# Edits to a nanobody directed at a bacterial DUF4440 protein

The target is a bacterial DUF4440 domain-containing protein, and the sequence used may represent one domain of it. The site lies mainly on β-strands, where exposed aromatic and aliphatic side chains are flanked by arginines.

Target sequence: MTRVTVAALSLVLGTALLAHAQESGLESTIARFAASWNRGDAGTIASFVASAGVSLELDDGPAGPLGSRQAAAALRRMFEGHETVSVRPGTVRIVGGAPQRAYGQLDWRVRARGTTVTERRTVFIALVREPAGWRITHIRLLR

Starting nanobody (VHH, 113 residues): QVQLVESGGGLVQPGRSLRLSCAASGYIDEIMVMAWYRQAPGKQRELVASIFGDWNTNYADSVKGRFTISRDNGKNTVYLQMNSLKPEDTAVYYCNVDGKDYWGQGTQVTVSS

Folding the sequences together gives this model.
């Protein structure tokens, strides 16, 4: 830790360490979200839902804001109709504000069950910074 | 190189409206998010509104119901319709793309009787 090796430098770097931790937390959240999406793990995805709930815009239309249980149920229904081929995280942007907000996308390669055609879908996500970490406020499937 | 040009500011009486616009040019990547910030004298720059694509919007509590952010579909121009203006809205307004640390000159909004 920088505290042990360079005490004076640690004081100067204090704000930089906080900023780095916030960026690292967002990257980690996006990576875990993408991995959970790749597995169709609706329960784990729902654990990222913001305290005020999540708005979903899936193929069956808009819903929300939903709590974690309802979000998991909706996502589970969506995943039952699809076979994931791969998920890649896309670009993420922090916009700031109080609380801080961020936006991101996933590249989702997927087949509808019963078909052999692979499609590319974009998964839009919006996030807000809460005391416990980054949480998801919006998920939308784009074409 | 990226250029941001804000316009539409002015001096208005309380309760009146203004419409700000901002054109982003020289940007080579697809712009995901456009936003409006404002900075009043002696205060830090604050987020006023943001829009993802042309549809997913967010607003600071102090402007909800009075301000509307919009963006032409597929274009790099963002608008801020400001209704029911209050003296507290007095500031220089800046647009921003993708949260990046580059800014235009801004446009002054002054709400005064």
């Amino acid at each position: 830790m920088t505290r042990v090796t360079v005490a004076a430098l640690s004081l100067v770097l204090g704000t930089a360490l906080l900023a780095h931790a916030q960026e690292s937390g967002l990257e980690s959240t996006i990576a875990r979200f993408a991995a959970s999406w790749n597995r169709g793990d609706a329960g784990t995805i729902a654990s990222f839902v913001a305290s005020a709930g999540v708005s979903l815009e899936l193929d069956d239309g808009p819903a929300g804001p939903l709590g974690s249980r309802q979000a998991a149920a909706a996502l589970r229904r969506m995943f039952e109709g699809h076979e994931t081929v791969s998920v890649r995280p896309g670009t993420v942007r922090i916009v700031g504000g109080a609380p801080q907000r961020a936006y991101g996308q996933l590249d989702w390669r997927v087949r509808a069950r019963g078909t052999t055609v692979t499609e590319r879908r974009t998964v839009f996500i919006a996030l807000v910074r809460e005391p416990a970490g980054w949480r998801i406020t919006h998920i939308r499937l784009l074409r | 190189q990226v250029q941001l040009v804000e316009s539409g500011g002015g001096l208005v009486q309380p309760g009146r409206s203004l419409r700000l616009s901002c054109a982003a040019s020289g940007y080579i990547d697809e712009i995901m998010v456009m936003a409006w910030y404002r900075q009043a004298p002696g205060k830090q720059r604050e987020l006023v509104a943001s829009i993802f694509g042309d549809w997913n919007t967010n607003y600071a509590d102090s402007v909800k119901g009075r301000f509307t952010i919009s963006r032409d579909n597929g274009k790099n121009t963002v608008y801020l319709q400001m209704n029911s203006l209050k003296p507290e809205d007095t500031a220089v307004y800046y647009c921003n793309v993708d949260g990046k640390d580059y800014w235009g000159q801004g446009t002054q909004v002054t709400v005064s009787s």

All structures and outcomes here are computed rather than measured, so each verdict on binding is a prediction from a modelled interface. Numbering is sequential along each chain and follows no antibody scheme.

Initially, binder CDR2 faces target Arg101, Tyr103, Gln105, Phe124, His138 and Arg140. CDR1 and CDR3 converge on target Arg93, while the framework meets target Val95 to Gly97. Each variant is made from, and compared with, the best design so far, called the incumbent.

## G99L

G99L leaves the binder's predicted hold on the target looser than that of the starting design, which remains the incumbent. In CDR3, Gly99 only grazes target Ile94, and the leucine variant cannot be placed reliably. The loop may need glycine's small size or backbone freedom.

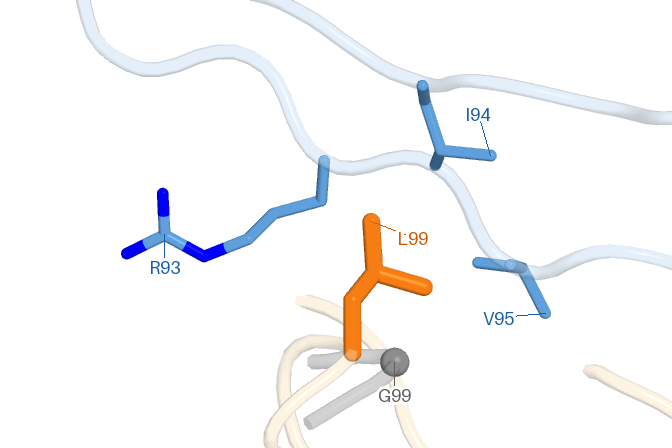
G99L, laid onto the earlier pose, is shown with the old side chain in gray, the new one in orange and target Arg93, Ile94 and Val95 in blue. Here and below, any dashes link polar atoms that lie close in one sampled model; only those that persist from model to model count as bonds in the text.

## N56Y

When N56Y is put into the binder, predicted affinity rises sharply. In CDR2, Asn56 rests against target Phe124 and hydrogen-bonds to His138, whereas tyrosine packs against target Tyr103, Phe124, Ala126 and His138. Covering this largely aromatic patch with a ring probably outweighs the loss of both that hydrogen bond and the one between binder Asn58 and target Arg101. N56Y is carried forward.

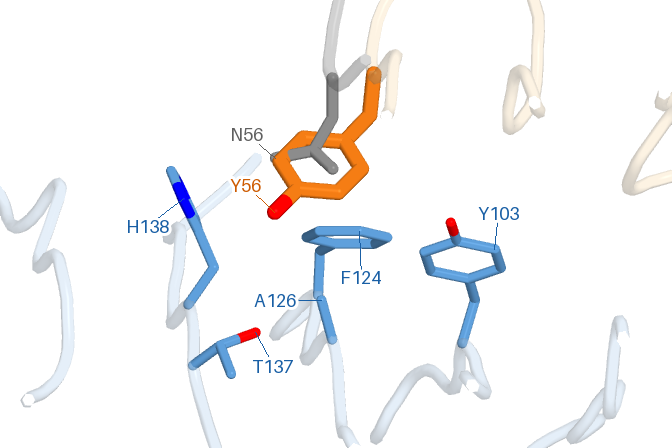
N56Y is shown with target Tyr103, Phe124, Ala126, Thr137 and His138.

## V33T

Once V33T is introduced, the modelled interaction weakens. Val33 in CDR1 touches target Arg93, Val95 and Tyr103, but threonine keeps only Tyr103. The two side chains are similar in shape, which suggests that a hydroxyl is a poor substitute for a methyl in this nonpolar contact. Although binder Asn58 regains its hydrogen bond to target Arg101, the edit is dropped.

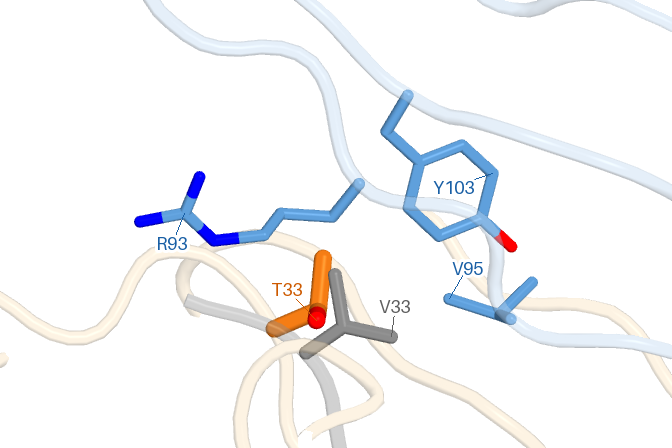
V33T is shown with target Arg93, Val95 and Tyr103.

## S50V + F52Y

Once S50V + F52Y is made, the binder is expected to grip the target more tightly than the incumbent does. In CDR2, Val50 replaces serine's hydrogen bond to target Tyr103 with nonpolar packing. Binder Tyr52 preserves the ring contacts with target Tyr103, Gln105 and Phe124 and adds a hydrogen bond to Gln105. In the framework, Tyr37 moves its hydrogen bond from the backbone of target Val95 to that of Gly96, and Leu47 leaves target Gly97.

Either edit could supply the gain. Both are kept, so the incumbent now carries S50V + F52Y + N56Y.

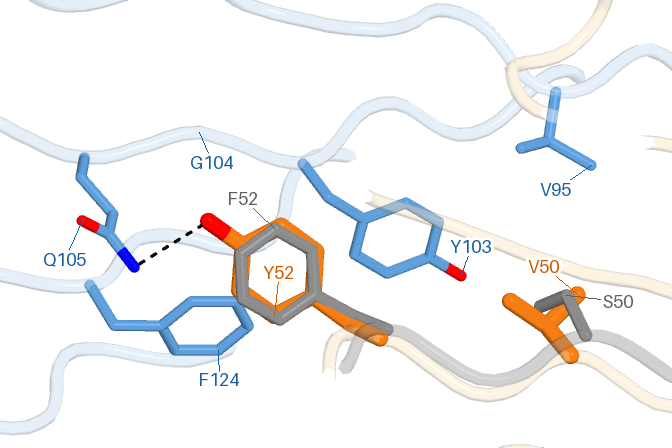
S50V + F52Y is shown with target Val95, Tyr103, Gly104, Gln105 and Phe124.

## Y56K + D98N

Y56K + D98N leaves the predicted hold far looser, and the incumbent stands. The pair removes both the CDR2 ring that covers target Phe124 and its neighbours and the CDR3 charge that forms a salt bridge with target Arg93. No dependable pose emerges. Flexible, cationic lysine is plausibly a poor replacement for the ring, though this variant cannot separate the two effects.

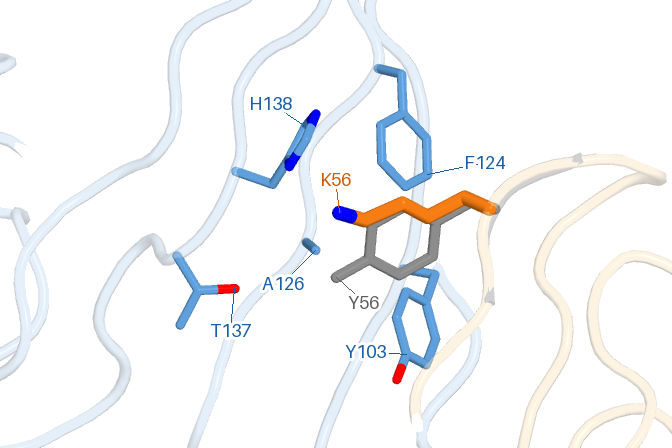
Y56K is laid onto the earlier pose beside target Tyr103, Phe124, Ala126 and His138.

## V33L + Y56M

With V33L + Y56M in the binder, computed affinity falls. Binder Leu33 retains valine's partners, target Arg93, Val95 and Tyr103, while Met56 keeps tyrosine's except for target Ala126. Elsewhere, binder Met32 loses target Thr91 and Arg93, and the framework contacts rearrange. Extra bulk at 33 or the absence of a flat ring at 56 may alter how the binder sits. Neither edit is kept.

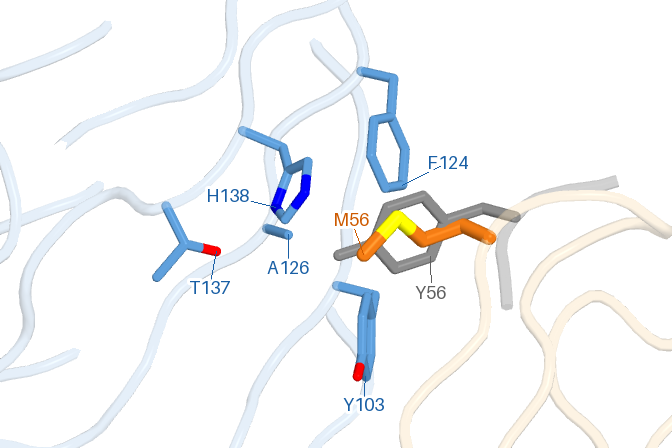
Y56M is shown with target Tyr103, Phe124, Ala126 and His138.

## Y52L + Y56F

Once Y52L + Y56F is introduced, the predicted interaction weakens greatly, and the pair is discarded. Leucine removes the binder ring that lies against target Tyr103 and Phe124, along with its hydrogen bond to Gln105. Phenylalanine removes only the hydroxyl at binder position 56. The first change is chemically larger, but the variant's placement is uncertain and neither edit is isolated.

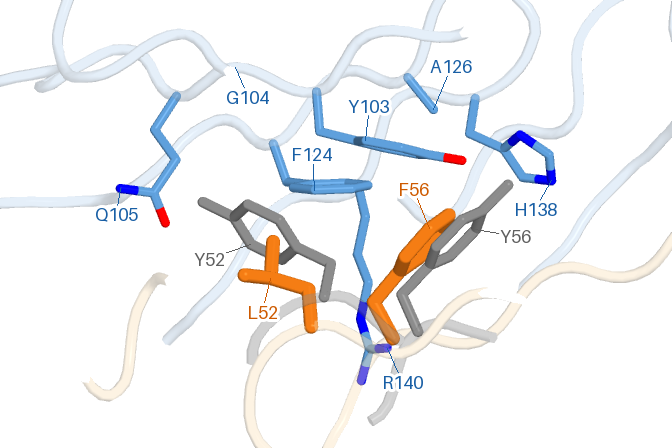
Y52L + Y56F is shown with target Tyr103, Gln105, Phe124, Ala126 and His138.

## Y52F + Y56V

With Y52F + Y56V, the binder is predicted to grip far more loosely than the incumbent, which is retained. The model yields no trustworthy arrangement. Binder Phe52 lacks the hydroxyl for bonding to target Gln105, but earlier incumbents accommodate it. Suspicion therefore leans toward binder Val56, which is probably too short to span the patch that tyrosine covers.

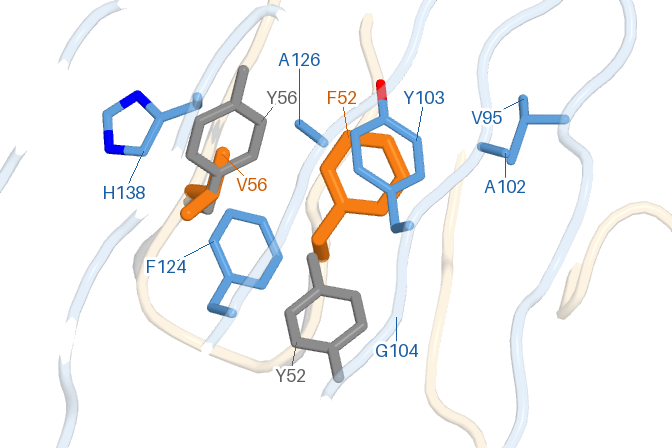
Y52F + Y56V is laid onto the earlier pose beside target Tyr103, Phe124, Ala126 and His138.

## Y52H

Y52H leaves the modelled hold much looser and is not adopted. Binder Tyr52 contacts target Tyr103, Gln105 and Phe124, whereas the histidine variant has no reliable pose. Histidine is aromatic and can hydrogen-bond, so those properties alone seem insufficient. The position appears to prefer a larger, less polar ring.

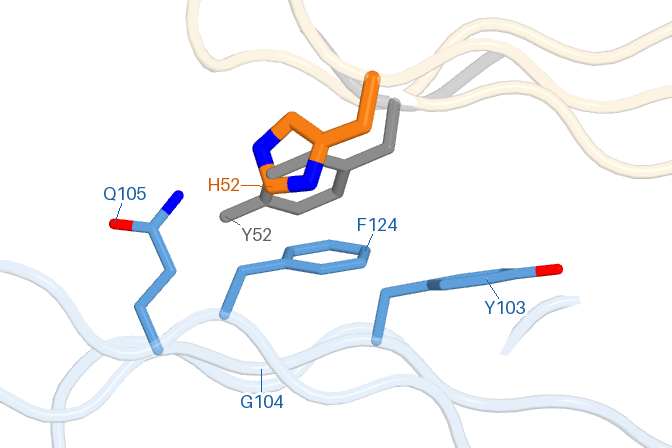
Y52H is shown with target Tyr103, Gly104, Gln105 and Phe124.

## Y52N + W55L

When Y52N + W55L is put into the binder, predicted affinity falls steeply. In the incumbent, both CDR2 rings touch target Phe124, and Trp55 also reaches target Arg140 and Leu142. The smaller replacements give no convincing pose, perhaps because so much packing surface disappears. The share due to W55L is unknown, and both edits are dropped.

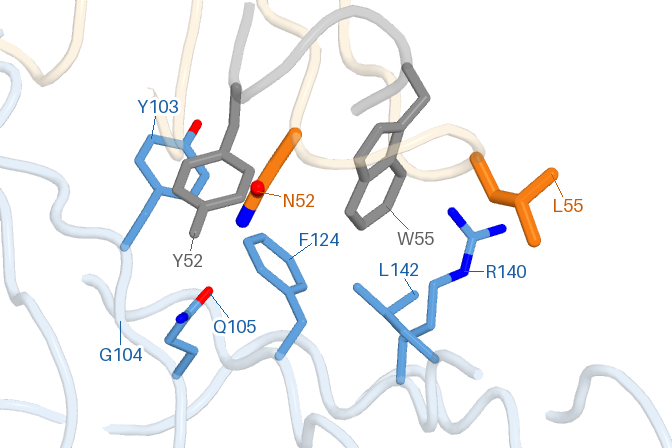
Y52N + W55L is shown with target Tyr103, Gln105, Phe124, Arg140 and Leu142.

## M32Q + G99L

Once M32Q + G99L is introduced, the computed interaction weakens severely, leaving the incumbent in place. Met32 in CDR1 lies against target Thr91 and Arg93, and binder Gly99 brushes target Ile94 and Val95. As with G99L alone, the variant cannot be positioned with confidence, which again points to poor tolerance of leucine in this part of CDR3.

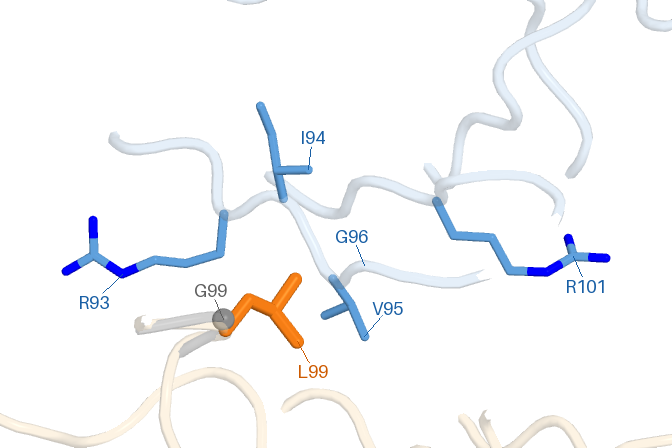
G99L is laid onto the earlier pose beside target Arg93, Ile94, Val95, Gly96 and Arg101.

## Y52D

Once Y52D is made, the binder is expected to grip much more loosely, so Tyr52 stays. Aspartate puts a short, charged side chain in place of the ring that meets target Tyr103 and Phe124, and its own contacts cannot be assigned. Lost packing and the cost of burying a carboxylate are both plausible causes.

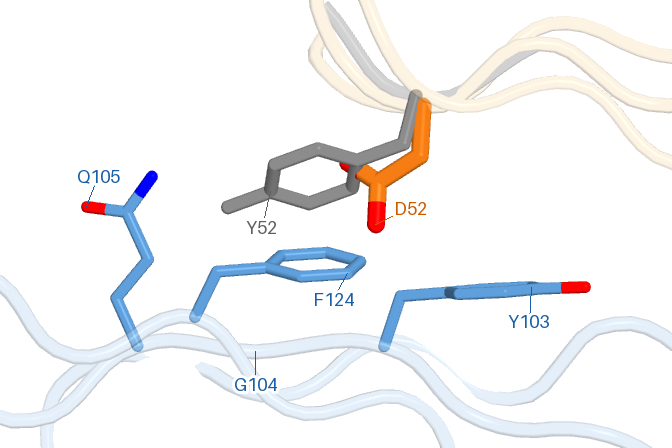
Y52D is laid onto the earlier pose beside target Tyr103, Gly104, Gln105 and Phe124.

## Y56P

Y56P leaves the predicted hold far looser than the incumbent's and is rejected. Proline makes no lasting contact with the patch that tyrosine covers. Binder Tyr52 also loses target Gln105, and binder Trp55 trades target Leu142 for His138 and Ile139. Proline's constrained backbone probably reshapes CDR2, and a new salt bridge from binder Asp54 to target Arg140 does not compensate.

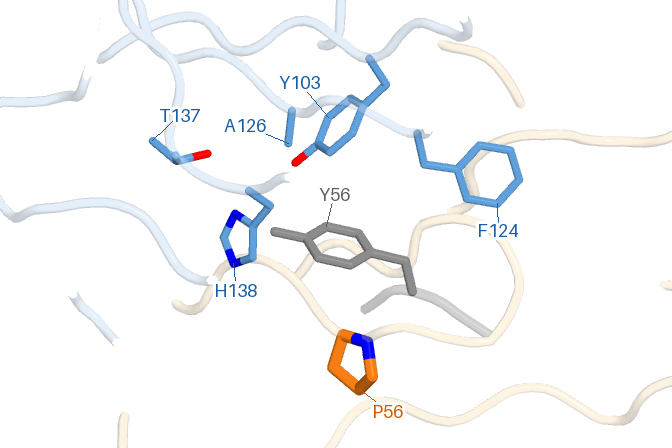
Y56P is shown with target Tyr103, Phe124, Ala126 and His138.

## Y56L

With Y56L in the binder, modelled affinity falls. Of tyrosine's partners, leucine retains only target His138. The binder shifts, gaining framework contacts along target Val95 to Gly97 while CDR1 loses packing through Met32 and Val33. Hydrophobicity alone apparently cannot replace the reach and flat face of Tyr56, which is retained.

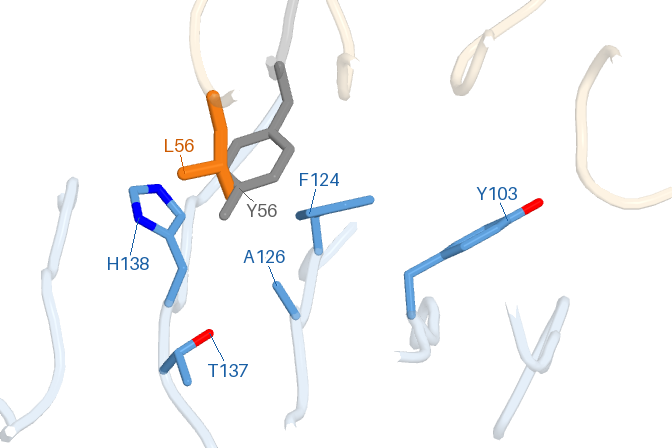
Y56L is shown with target Tyr103, Phe124, Ala126 and His138.

## M32Q

Once M32Q is introduced alone, the predicted interaction persists essentially unaltered. Binder Gln32 gives up target Thr91 but still lies against Arg93 and adds a hydrogen bond to it, apparently an even exchange. This suggests that the loss with M32Q + G99L comes from the leucine or from the combination. The incumbent keeps Met32.

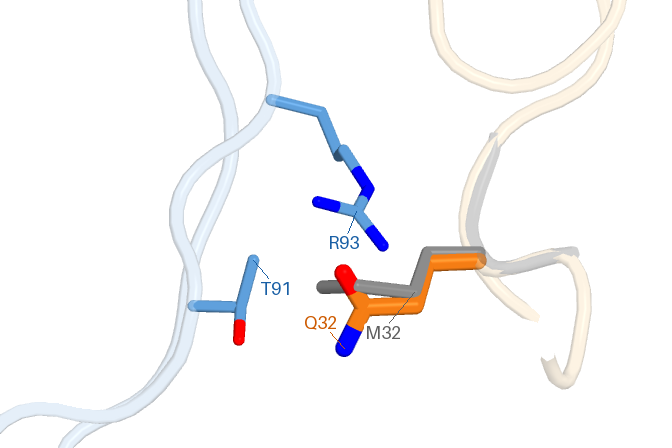
M32Q is shown with target Thr91 and Arg93.

## D98E

Once D98E is made, the binder is predicted to grip far more loosely, and the edit is dropped. In CDR3, Glu98 preserves both the packing and the salt bridge with target Arg93, but binder Met32 loses target Thr91 and Arg93. The extra methylene may disturb the fit around the arginine, although the contacts do not explain so large a loss.

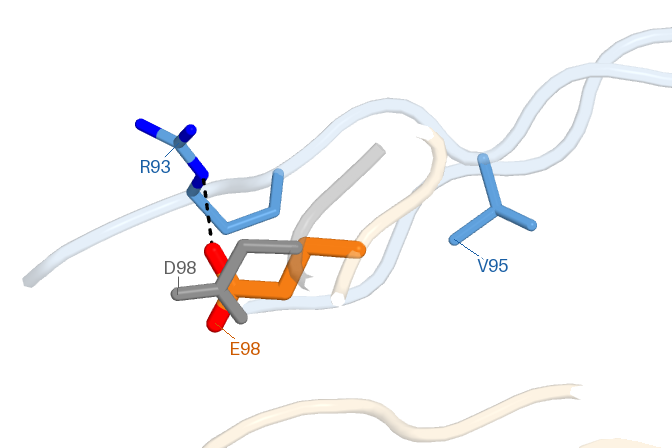
D98E is shown with target Arg93 and Val95.

## V50M + D98M

V50M + D98M leaves the computed hold much looser. Binder position 50 gives up target Tyr103, position 98 gives up target Arg93, and both methionines settle on target Val95. Binder Val33 loses that valine, and Met32 loses its target contacts. The longer side chains may crowd out CDR1, but their separate effects are unresolved. Neither is carried forward.

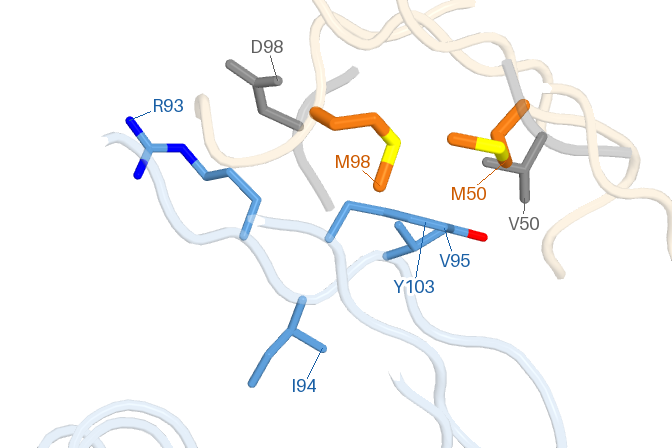
V50M + D98M is shown with target Arg93, Ile94, Val95 and Tyr103.

## Y27E + D98N

When Y27E + D98N is put into the binder, predicted affinity holds about level, and the incumbent is unchanged. In CDR1, Tyr27 only skims target Arg93, and Glu27 makes no persistent contact. Binder Asn98 still rests against that arginine without a salt bridge. The bridge thus seems dispensable, unless Glu27 compensates at a distance, and Y56K becomes the likelier cause of the loss with Y56K + D98N.

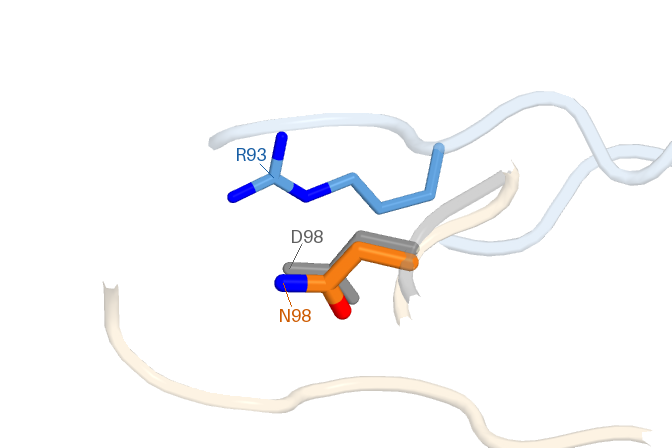
D98N is shown with target Arg93.

## S50V + F52Y + N56Y and what the target favors

The best design overall carries S50V + F52Y + N56Y, all in CDR2. It has a confidently modelled interface and is predicted to bind far more tightly than the starting nanobody.

Final sequence: QVQLVESGGGLVQPGRSLRLSCAASGYIDEIMVMAWYRQAPGKQRELVAVIYGDWYTNYADSVKGRFTISRDNGKNTVYLQMNSLKPEDTAVYYCNVDGKDYWGQGTQVTVSS

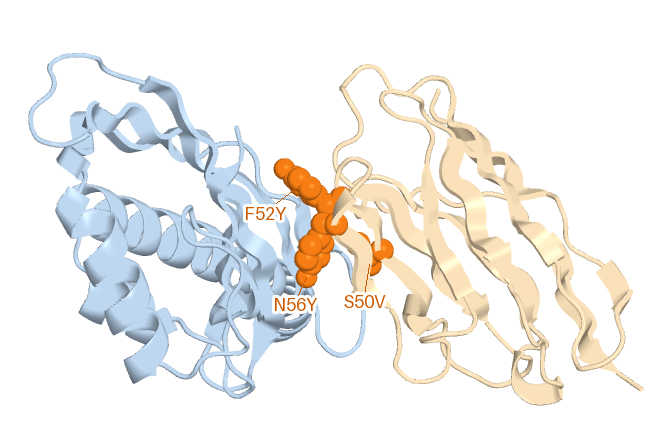
The whole final complex is shown with the target in pale blue, the binder in pale orange and the side chains changed by S50V + F52Y + N56Y as orange spheres.

The predictions favor an aromatic CDR2 laid over target Tyr103 and Phe124. Tyrosine at binder position 56, which also reaches target Ala126 and His138, gives the clearest gain. Binder position 52 suits a six-membered aromatic ring, with the best result coming from a tyrosine bonded to target Gln105 together with valine at binder position 50. Binder Trp55 extends the cluster to target Arg140 and Leu142, though it is never edited alone.

Around target Arg93 and Val95, the predictions favor compact binder residues: nonpolar valine at 33, glycine at 99, and aspartate or possibly asparagine at 98, where length seems to matter more than charge. Position 32 accepts methionine or glutamine. Framework Tyr37 and Leu47 complete the interface but are untested.

The changes to avoid, on these predictions, are small polar or charged residues at binder position 52, nonaromatic residues at 56, threonine at 33, longer side chains at 98 and leucine at 99. An added hydrogen bond or salt bridge does not by itself improve predicted binding when packing is lost along the way.